User: Which surface of the target does this minibinder cover? The target is a dephospho-CoA kinase-like protein from the Parcubacteria group.

Target sequence: MVAETCLTKPTLIMVIGSNGIGKSVFAKRIVRSVTNSVYIEKDLINQAFLWSSRDGELTDITRYLPPQELIGRNTPYYRNHILFQSYHCMLMMAKQSLLLDKHPVLDCTYLRELRWGYLETVLIPQLTGVKYALKIILLYASSPEIVRARIAQRGAQRDACLIDDEQWKRLLEEQSLIPTEIEKHDHIKLDNSDFASADANLAAALAYLRS

Starting binder: MSDDDLTPQFAAFQYLLLQQDGGQPEDSLYAVARLRRAGMSQDEAAAFLAENFPELADAMSGSSDSERARRIRRNFDAAWAKLDENGDELPEFR

Predicted structure:
């Protein structure tokens, strides 16, 4: 029988970190371990708002929306109508979950947003009047070479030709980044450089959530 | 939480996202229009952006030596200039 973690009050659980750090796998393990938790992933919400034509077939998408209205991530429609609405959708779903005594687990990068003061300015004020605990789990990498190898292994044939050297440098710098702004909030930092740490990191996160 | 309580803070966040993610000046119109519809003057909206997001404070001062900050301020001013007092786009820019 797998032990389940029970939390004593509605908890907003943020699993944050840069792309490729293993947030999605880690957040899903938390959701599977914490009773009454629900997984909320920003990338999935973005995909739900995005549309594209499929090759070779007439689809219901082309009947309802012209292809030029299906907007990719580098278009004005995406920037003005989808990008920020995904943040809003996450918050509204999280708020509803908390009001129903569930524990939403937010899977999103949030590193630049943390530096910007998004939590203080937008996220926390939107939850005014809700009884909850905010718990933040930051995944970072102290060994960027191990993280680079994971990214290359995961999508080496496709991703290698799409990412130039400057994008790789910025990605690696972001994955080692620990924003000092996190110190304003209740949090735990976990080094997720090595897959061998995954079980220990999960145990530490679950202990943190119970505290 | 009401839409009125969230609109100015979300508009400020939207403006910040647009400047960070390579948005064009014309993309700023919706976020700036929301600030104007909230009853802010141009100076009040600039102050609001700076107060809510320190990342924008240098740009909204209007006196930064940074080319990025000057571009961000120019984008804001250009979007503001395309709006009437009700936050609607002036006819000559439609």
């Amino acid at each position: 029988m797998v032990a389940e973690t029970c939390l004593t009050k509605p908890t907003l659980i943020m699993v944050i970190g840069s792309n490729g750090i293993g947030k999605s796998v880690f957040a899903k393990r938390i959701v599977r371990s914490v009773t009454n938790s629900v997984y909320i992933e920003k990338d999935l919400i973005n995909q739900a708002f995005l549309w594209s034509s499929r090759d070779g077939e007439l689809t219901d998408i082309t009947r309802y929306l012209p292809p030029q209205e299906l907007i990719g991530r580098n278009t004005p429609y995406y920037r003005n109508h989808i990008l920020f609405q995904s943040y809003h959708c996450m918050l509204m779903m999280a708020k509803q979950s908390l009001l129903l005594d569930k524990h939403p687990v937010l899977d999103c990068t949030y590193l630049r947003e943390l530096r910007w003061g998004y939590l203080e300015t937008v996220l926390i004020p939107q939850l005014t009047g809700v009884k909850y605990a905010l718990k933040i789990i930051l995944l970072y990498a102290s060994s960027p070479e191990i993280v680079r190898a994971r990214i290359a292994q995961r999508g080496a044939q496709r991703d290698a030709c799409l990412i130039d050297d400057e994008q790789w440098k910025r990605l690696l710098e972001e994955q080692s980044l620990i924003p000092t702004e996190i110190e304003k909030h209740d949090h735990i930092k976990l080094d997720n450089s090595d897959f061998a740490s995954a079980d220990a990191n999960l145990a530490a996160a679950l202990a943190y959530l119970r505290s | 939480m009401s839409d009125d309580d969230l609109t100015p803070q979300f508009a400020a966040f939207q403006y910040l996202l647009l400047q960070q993610d390579g948005g064009q000046p014309e993309d700023s119109l919706y976020a700036v229009a929301r600030l104007r519809r909230a009853g802010m003057s141009q100076d009040e909206a600039a102050a609001f952006l700076a107060e809510n997001f320190p990342e924008l404070a240098d740009a909204m001062s209007g006196s930064s030596d940074s080319e990025r900050a000057r571009r961000i301020r120019r984008n804001f001013d250009a979007a503001w200039a395309k709006l009437d007092e009700n936050g609607d786009e002036l006819p000559e820019f439609r």

Reply: It covers a mostly helical surface, where the target's aromatic F84, Y87, H88, W116 and Y118 lie alongside charged R79, R112 and E113. The binder's first helix supplies much of the contact. All structures and binding effects here are computed, not measured.

User: What happens with M to E at position 1 and F to L at position 13 of the binder?

Reply: The pair is predicted to be damaging. Originally, M1 touches target K95, and F13 in the first helix nestles among target Y87, E113, W116 and Y118. This candidate has no reliable placement, so its contacts are unknown. Losing the ring may matter, but the substitutions cannot be separated here.

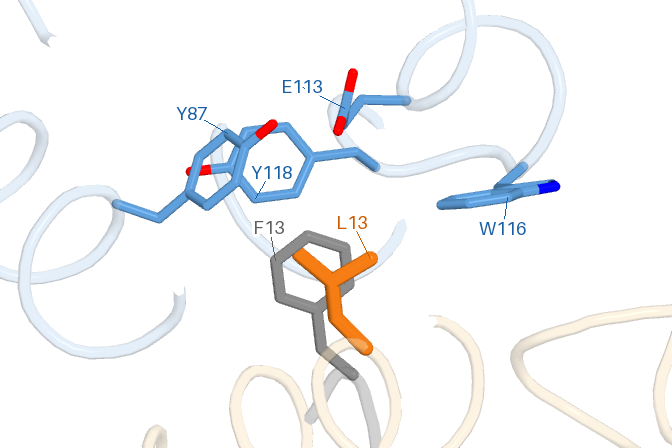
F to L at position 13 near target Y87, E113, W116 and Y118, with the old side chain gray, the new one orange and the target blue. Only one of the repeated predictions is pictured each time, with dashes for its possible hydrogen bonds; the discussion ignores those that don't recur across predictions.

User: What about D to E at position 27 with F to L at position 53?

Reply: Predicted affinity decreases. D27, in the second helix, forms a salt bridge with target R79, while loop residue F53 rests on target W116 and T121. A longer acid or a lost ring could disturb these contacts, but the candidate's position is too uncertain to tell.

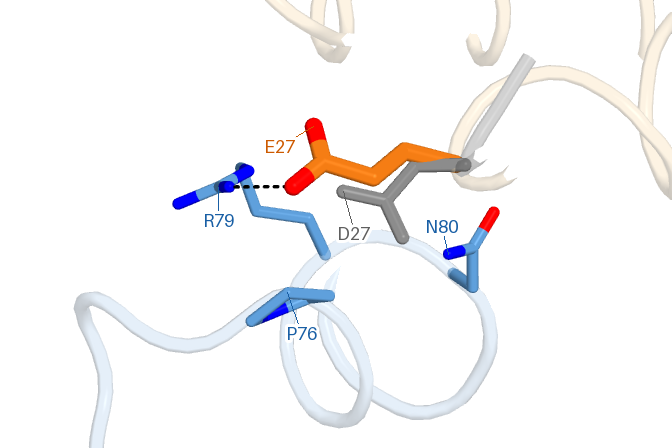
D to E at position 27, with target P76, R79 and N80.

User: And L to A at position 16?

Reply: The predicted effect is negative. L16 lies in the first helix against target W116. Alanine probably leaves that broad ring less covered, although there is no dependable binding arrangement to confirm it.

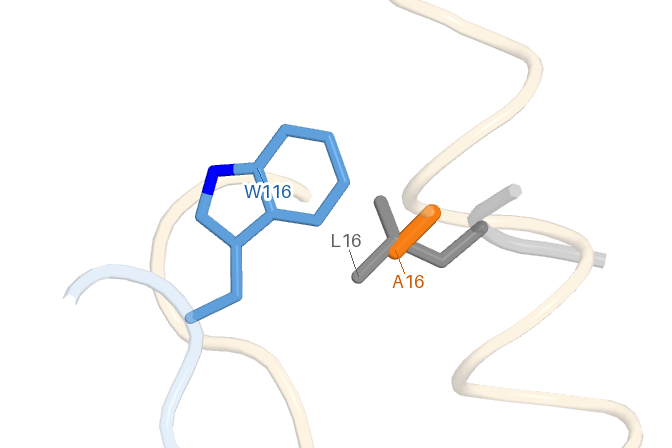
L to A at position 16, beside target W116.

User: How do L to I at position 6 and Q to A at position 14 fare?

Reply: Predicted affinity increases greatly, and this candidate becomes the current lead. Loop residue 6 still touches target H88, and helix residue 14 still touches target F84. Binder F10 trades target Q126 for Y87, and binder D21 loses its salt bridge to target R112. Small, helix-friendly alanine may let the helix sit more snugly on F84, but neither substitution can take the credit alone.

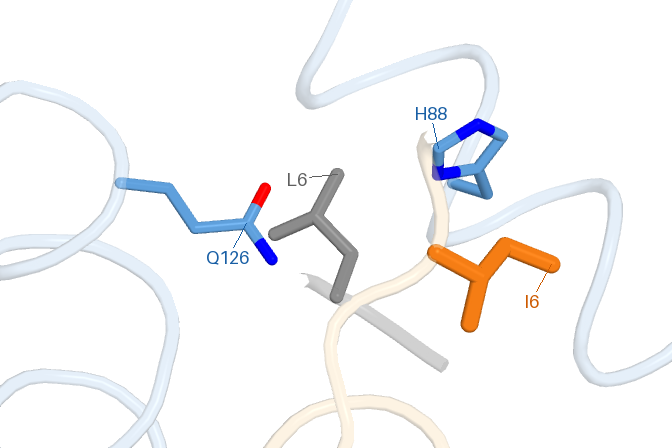
L to I at position 6, with target H88 and Q126.

User: What follows from I to E at position 6 and F to M at position 53?

Reply: The modelled interface deteriorates. I6 leans on target H88, whereas E6 finds no lasting partner. M53 keeps target T121 but loses the contact F53 makes with W116. Either loss of nonpolar packing could contribute.

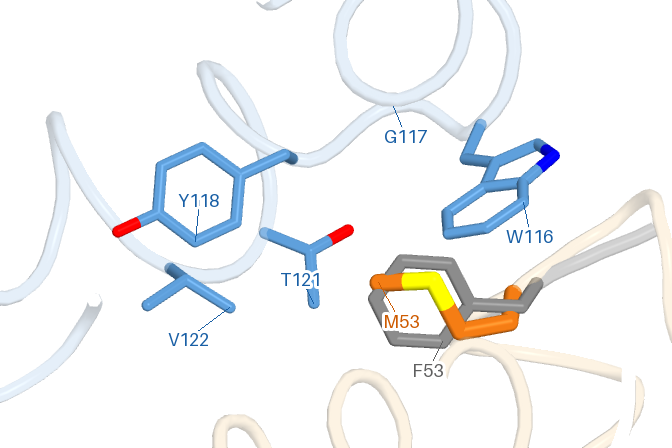
F to M at position 53, with target W116, G117, Y118, T121 and V122.

User: What does E to R at position 55 do?

Reply: It is predicted to be very damaging. E55, in the fourth helix, lies against target W116. With arginine the binder sits differently, and R55 hydrogen bonds to the backbone of target N80. The charge reversal may disfavor the earlier arrangement, and the new bond evidently does not compensate.

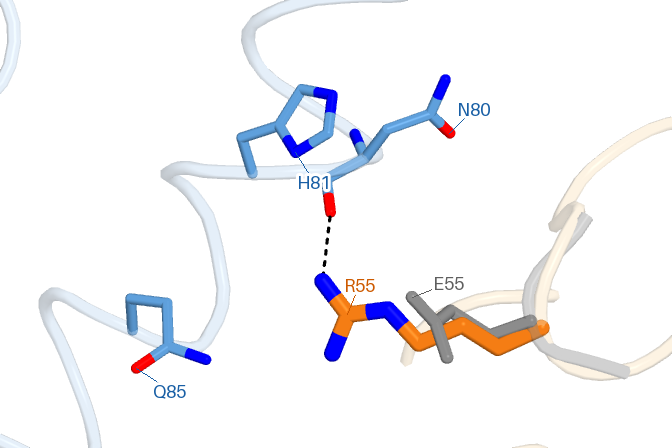
E to R at position 55 near target N80, H81 and Q85, with the old binder laid onto the new pose.

User: How about I to L at position 6 with F to W at position 13?

Reply: Predicted affinity is much lower. L6 still meets target H88, and W13 keeps target Y87, E113, W116 and Y118, but binder L17 loses target F84 and W116. The larger ring may prop the helix away, though position 6 also reverts and could share the blame.

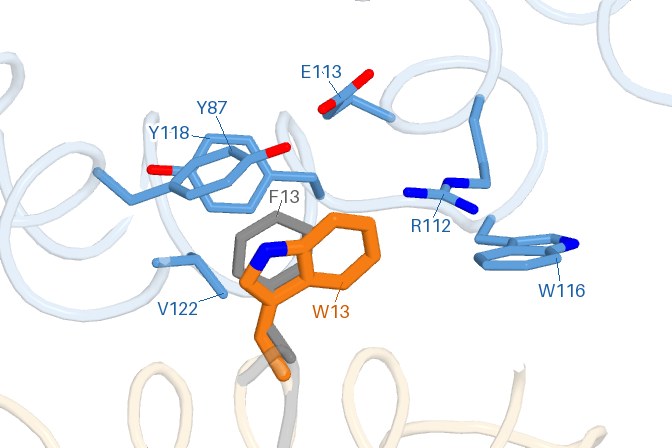
F to W at position 13, with target Y87, R112, E113, W116, Y118 and V122.

User: And L to I at position 18?

Reply: This is predicted to be tolerated, with little change, and the current lead stays. L18, in the first helix, rests on target R79 and F84, while I18 only grazes those and L83. Close packing here seems dispensable.

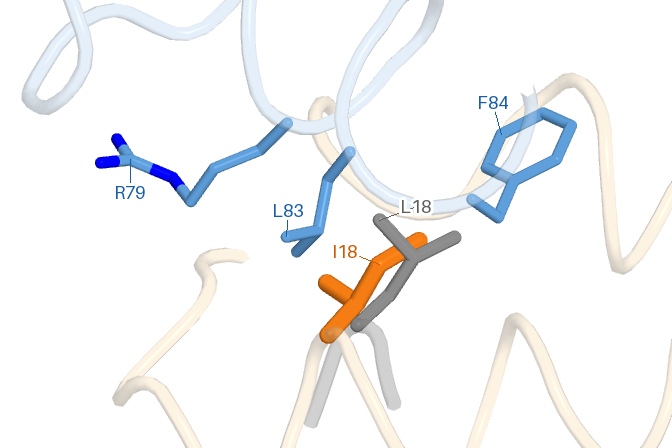
L to I at position 18, with target R79, L83 and F84.

User: What about I to V at position 6 and L to V at position 16?

Reply: The modelled interface deteriorates sharply. V6 scarcely reaches target H88, while V16 still touches target W116. Binder L29 and Y30 gain backbone hydrogen bonds with target N80, without rescuing the candidate. Both side chains are shorter, and valine suits helices less well than leucine, so reach or helix stability may suffer.

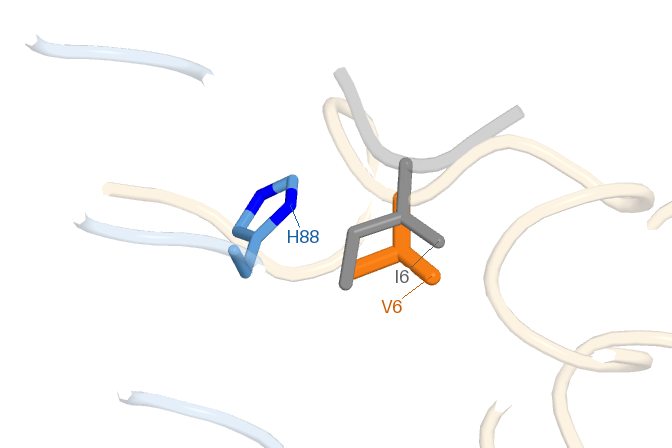
I to V at position 6, beside target H88.

User: What is the effect of A to V at position 14?

Reply: The predicted effect is strongly negative. A14 sits against target F84, and with valine the binder has no trustworthy placement. A branched side chain may crowd that ring or strain the helix.

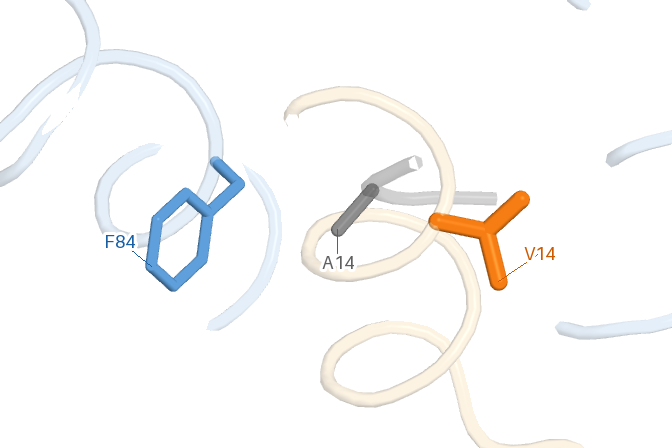
A to V at position 14 near target F84, with the variant laid onto the earlier design's pose.

User: And F to Q at position 10?

Reply: This is predicted to be advantageous, giving a new current lead. F10, in the first helix, contacts target F84, Y87, H88 and V122. Q10 keeps F84 and hydrogen bonds to H88, while binder I6 and F13 now also reach F84. A slimmer amide plausibly satisfies the histidine and lets its neighbors settle closer.

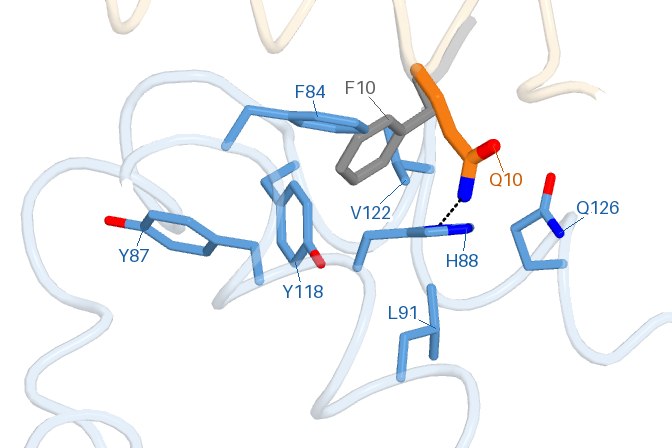
F to Q at position 10, with target F84, Y87, H88, L91, Y118, V122 and Q126.

User: What happens with S to T at position 61?

Reply: Predicted affinity is essentially unchanged, and the substitution is not kept. Neither side chain at this fourth-helix position makes a persistent contact with the target.

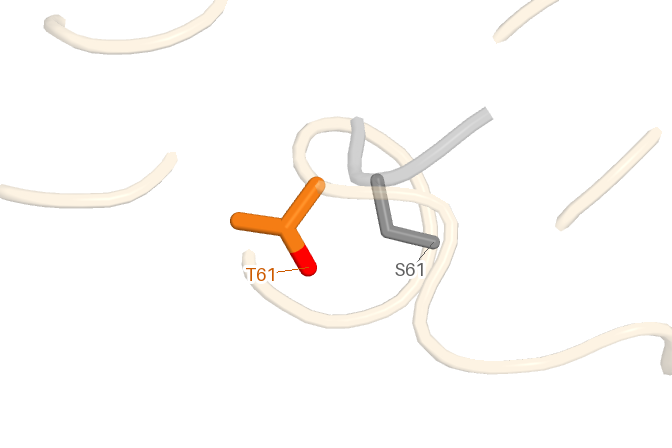
S to T at position 61, with no target residue close enough to be drawn.

User: How does L to I at position 18 fare together with Q to E at position 20?

Reply: The modelled interface improves, and both substitutions enter the current lead. I18 only brushes target R79 and L83, where L18 rests on R79. E20, also in the first helix, keeps glutamine's contact with target W116. Binder D21 gives up a salt bridge to target R112, present again in the preceding lead, for a salt bridge and a backbone hydrogen bond with R79. Binder D27 gains target P76.

Extra negative charge may suit this arginine-flanked patch. I18 alone is neutral in an earlier design, which hints at E20, but the two may work together.

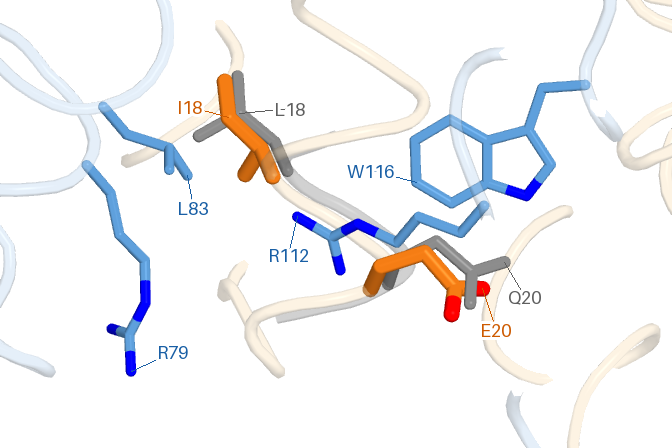
Q to E at position 20 and L to I at position 18, with target R79, L83, R112 and W116.

User: What about Q to H at position 9 and Q to S at position 10?

Reply: Predicted affinity is lower. H9, in the first helix, preserves the contact with target T121. In the current lead, Q10 hydrogen bonds to target H88 and Q126, but S10 only touches F84. Binder D21 also loses its backbone bond with target R79. Serine is probably too short to reach glutamine's partners, though H9 may contribute.

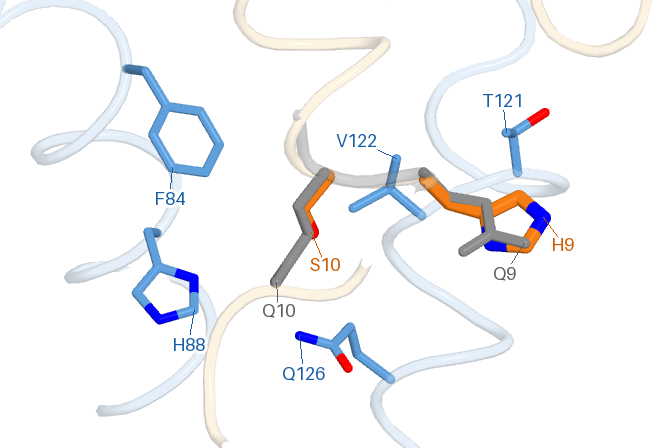
Q to S at position 10 and Q to H at position 9, with target F84, H88, T121, V122 and Q126.

User: And F to L at position 13 by itself?

Reply: Predicted affinity decreases steeply. F13 now lies among target F84, Y87, E113, W116, Y118 and V122, and the leucine candidate finds no convincing placement. This isolates the substitution and suggests that a flat ring fills the aromatic pocket in a way leucine cannot.

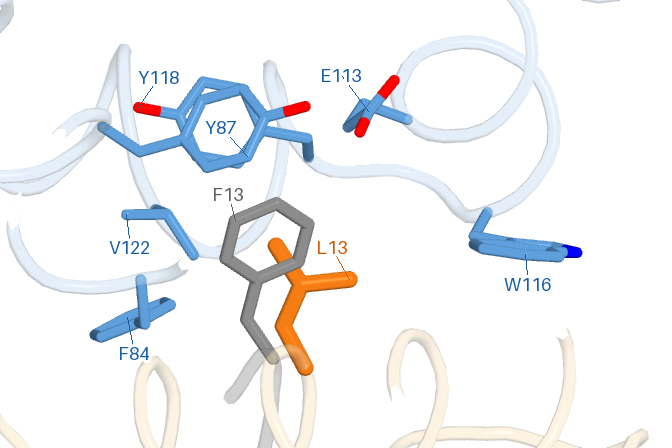
F to L at position 13, with target F84, Y87, E113, W116, Y118 and V122.

User: What comes of Q to M at position 10 with F to L at position 53?

Reply: The pair is predicted to be highly damaging. M10 touches target F84, H88, V122 and Q126 but lacks glutamine's hydrogen bonds. L53 only skims target W116 and T121, and binder N52 stops packing against T121. Lost polar bonds, looser loop packing or both could be responsible.

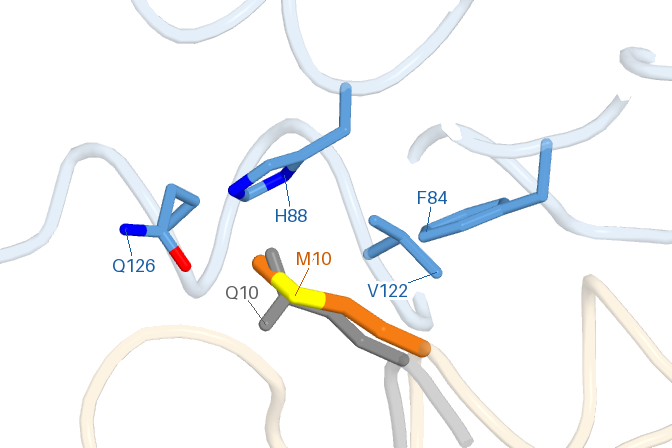
Q to M at position 10, with target F84, H88, V122 and Q126.

User: How about L to I at position 17?

Reply: It is predicted to be tolerated, without a clear gain, so the current lead stands. Both side chains pack from the first helix against target L83, F84, Y87 and W116. This hydrophobic patch appears to accept either shape.

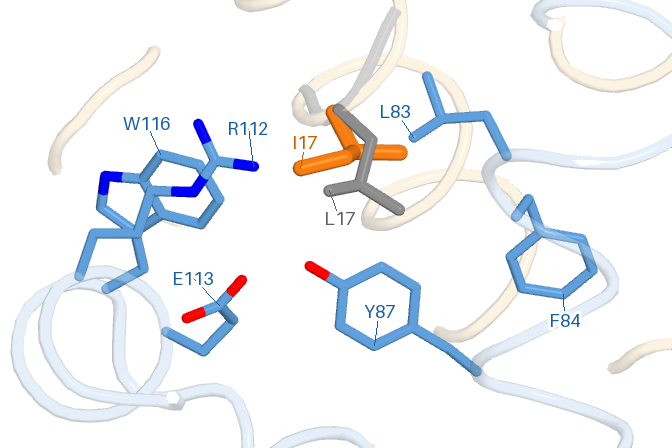
L to I at position 17, with target L83, F84, Y87, R112, E113 and W116.

User: Which design comes out best overall?

Reply: The current lead, carrying I6, Q10, A14, I18 and E20. Its predicted affinity is far higher than the starting binder's, and its interface is modelled with confidence.

Final binder: MSDDDITPQQAAFAYLLIQEDGGQPEDSLYAVARLRRAGMSQDEAAAFLAENFPELADAMSGSSDSERARRIRRNFDAAWAKLDENGDELPEFR

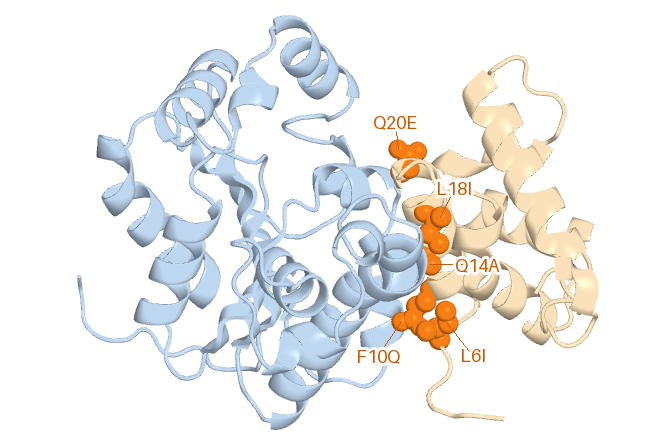
The final complex, with the target pale blue, the binder pale orange and side chains that differ from the start as orange spheres.

User: So what does this target want from a binder?

Reply: The predictions favor a helix with closely fitted nonpolar side chains over the target's aromatic patch. That means phenylalanine at binder position 13 among target Y87, W116 and Y118, alanine at 14 against F84, leucine at 16 on W116, and leucine or isoleucine at 17. Isoleucine at 6 and phenylalanine at 53 are also favored, though that evidence comes from paired substitutions.

Around this core, they favor glutamine at 10 for hydrogen bonds to target H88 and Q126, aspartates at 21 and 27 facing R79, and glutamate at 55, and probably 20, beside W116. They disfavor leucine and possibly tryptophan at 13, valine at 14, alanine at 16 and arginine at 55.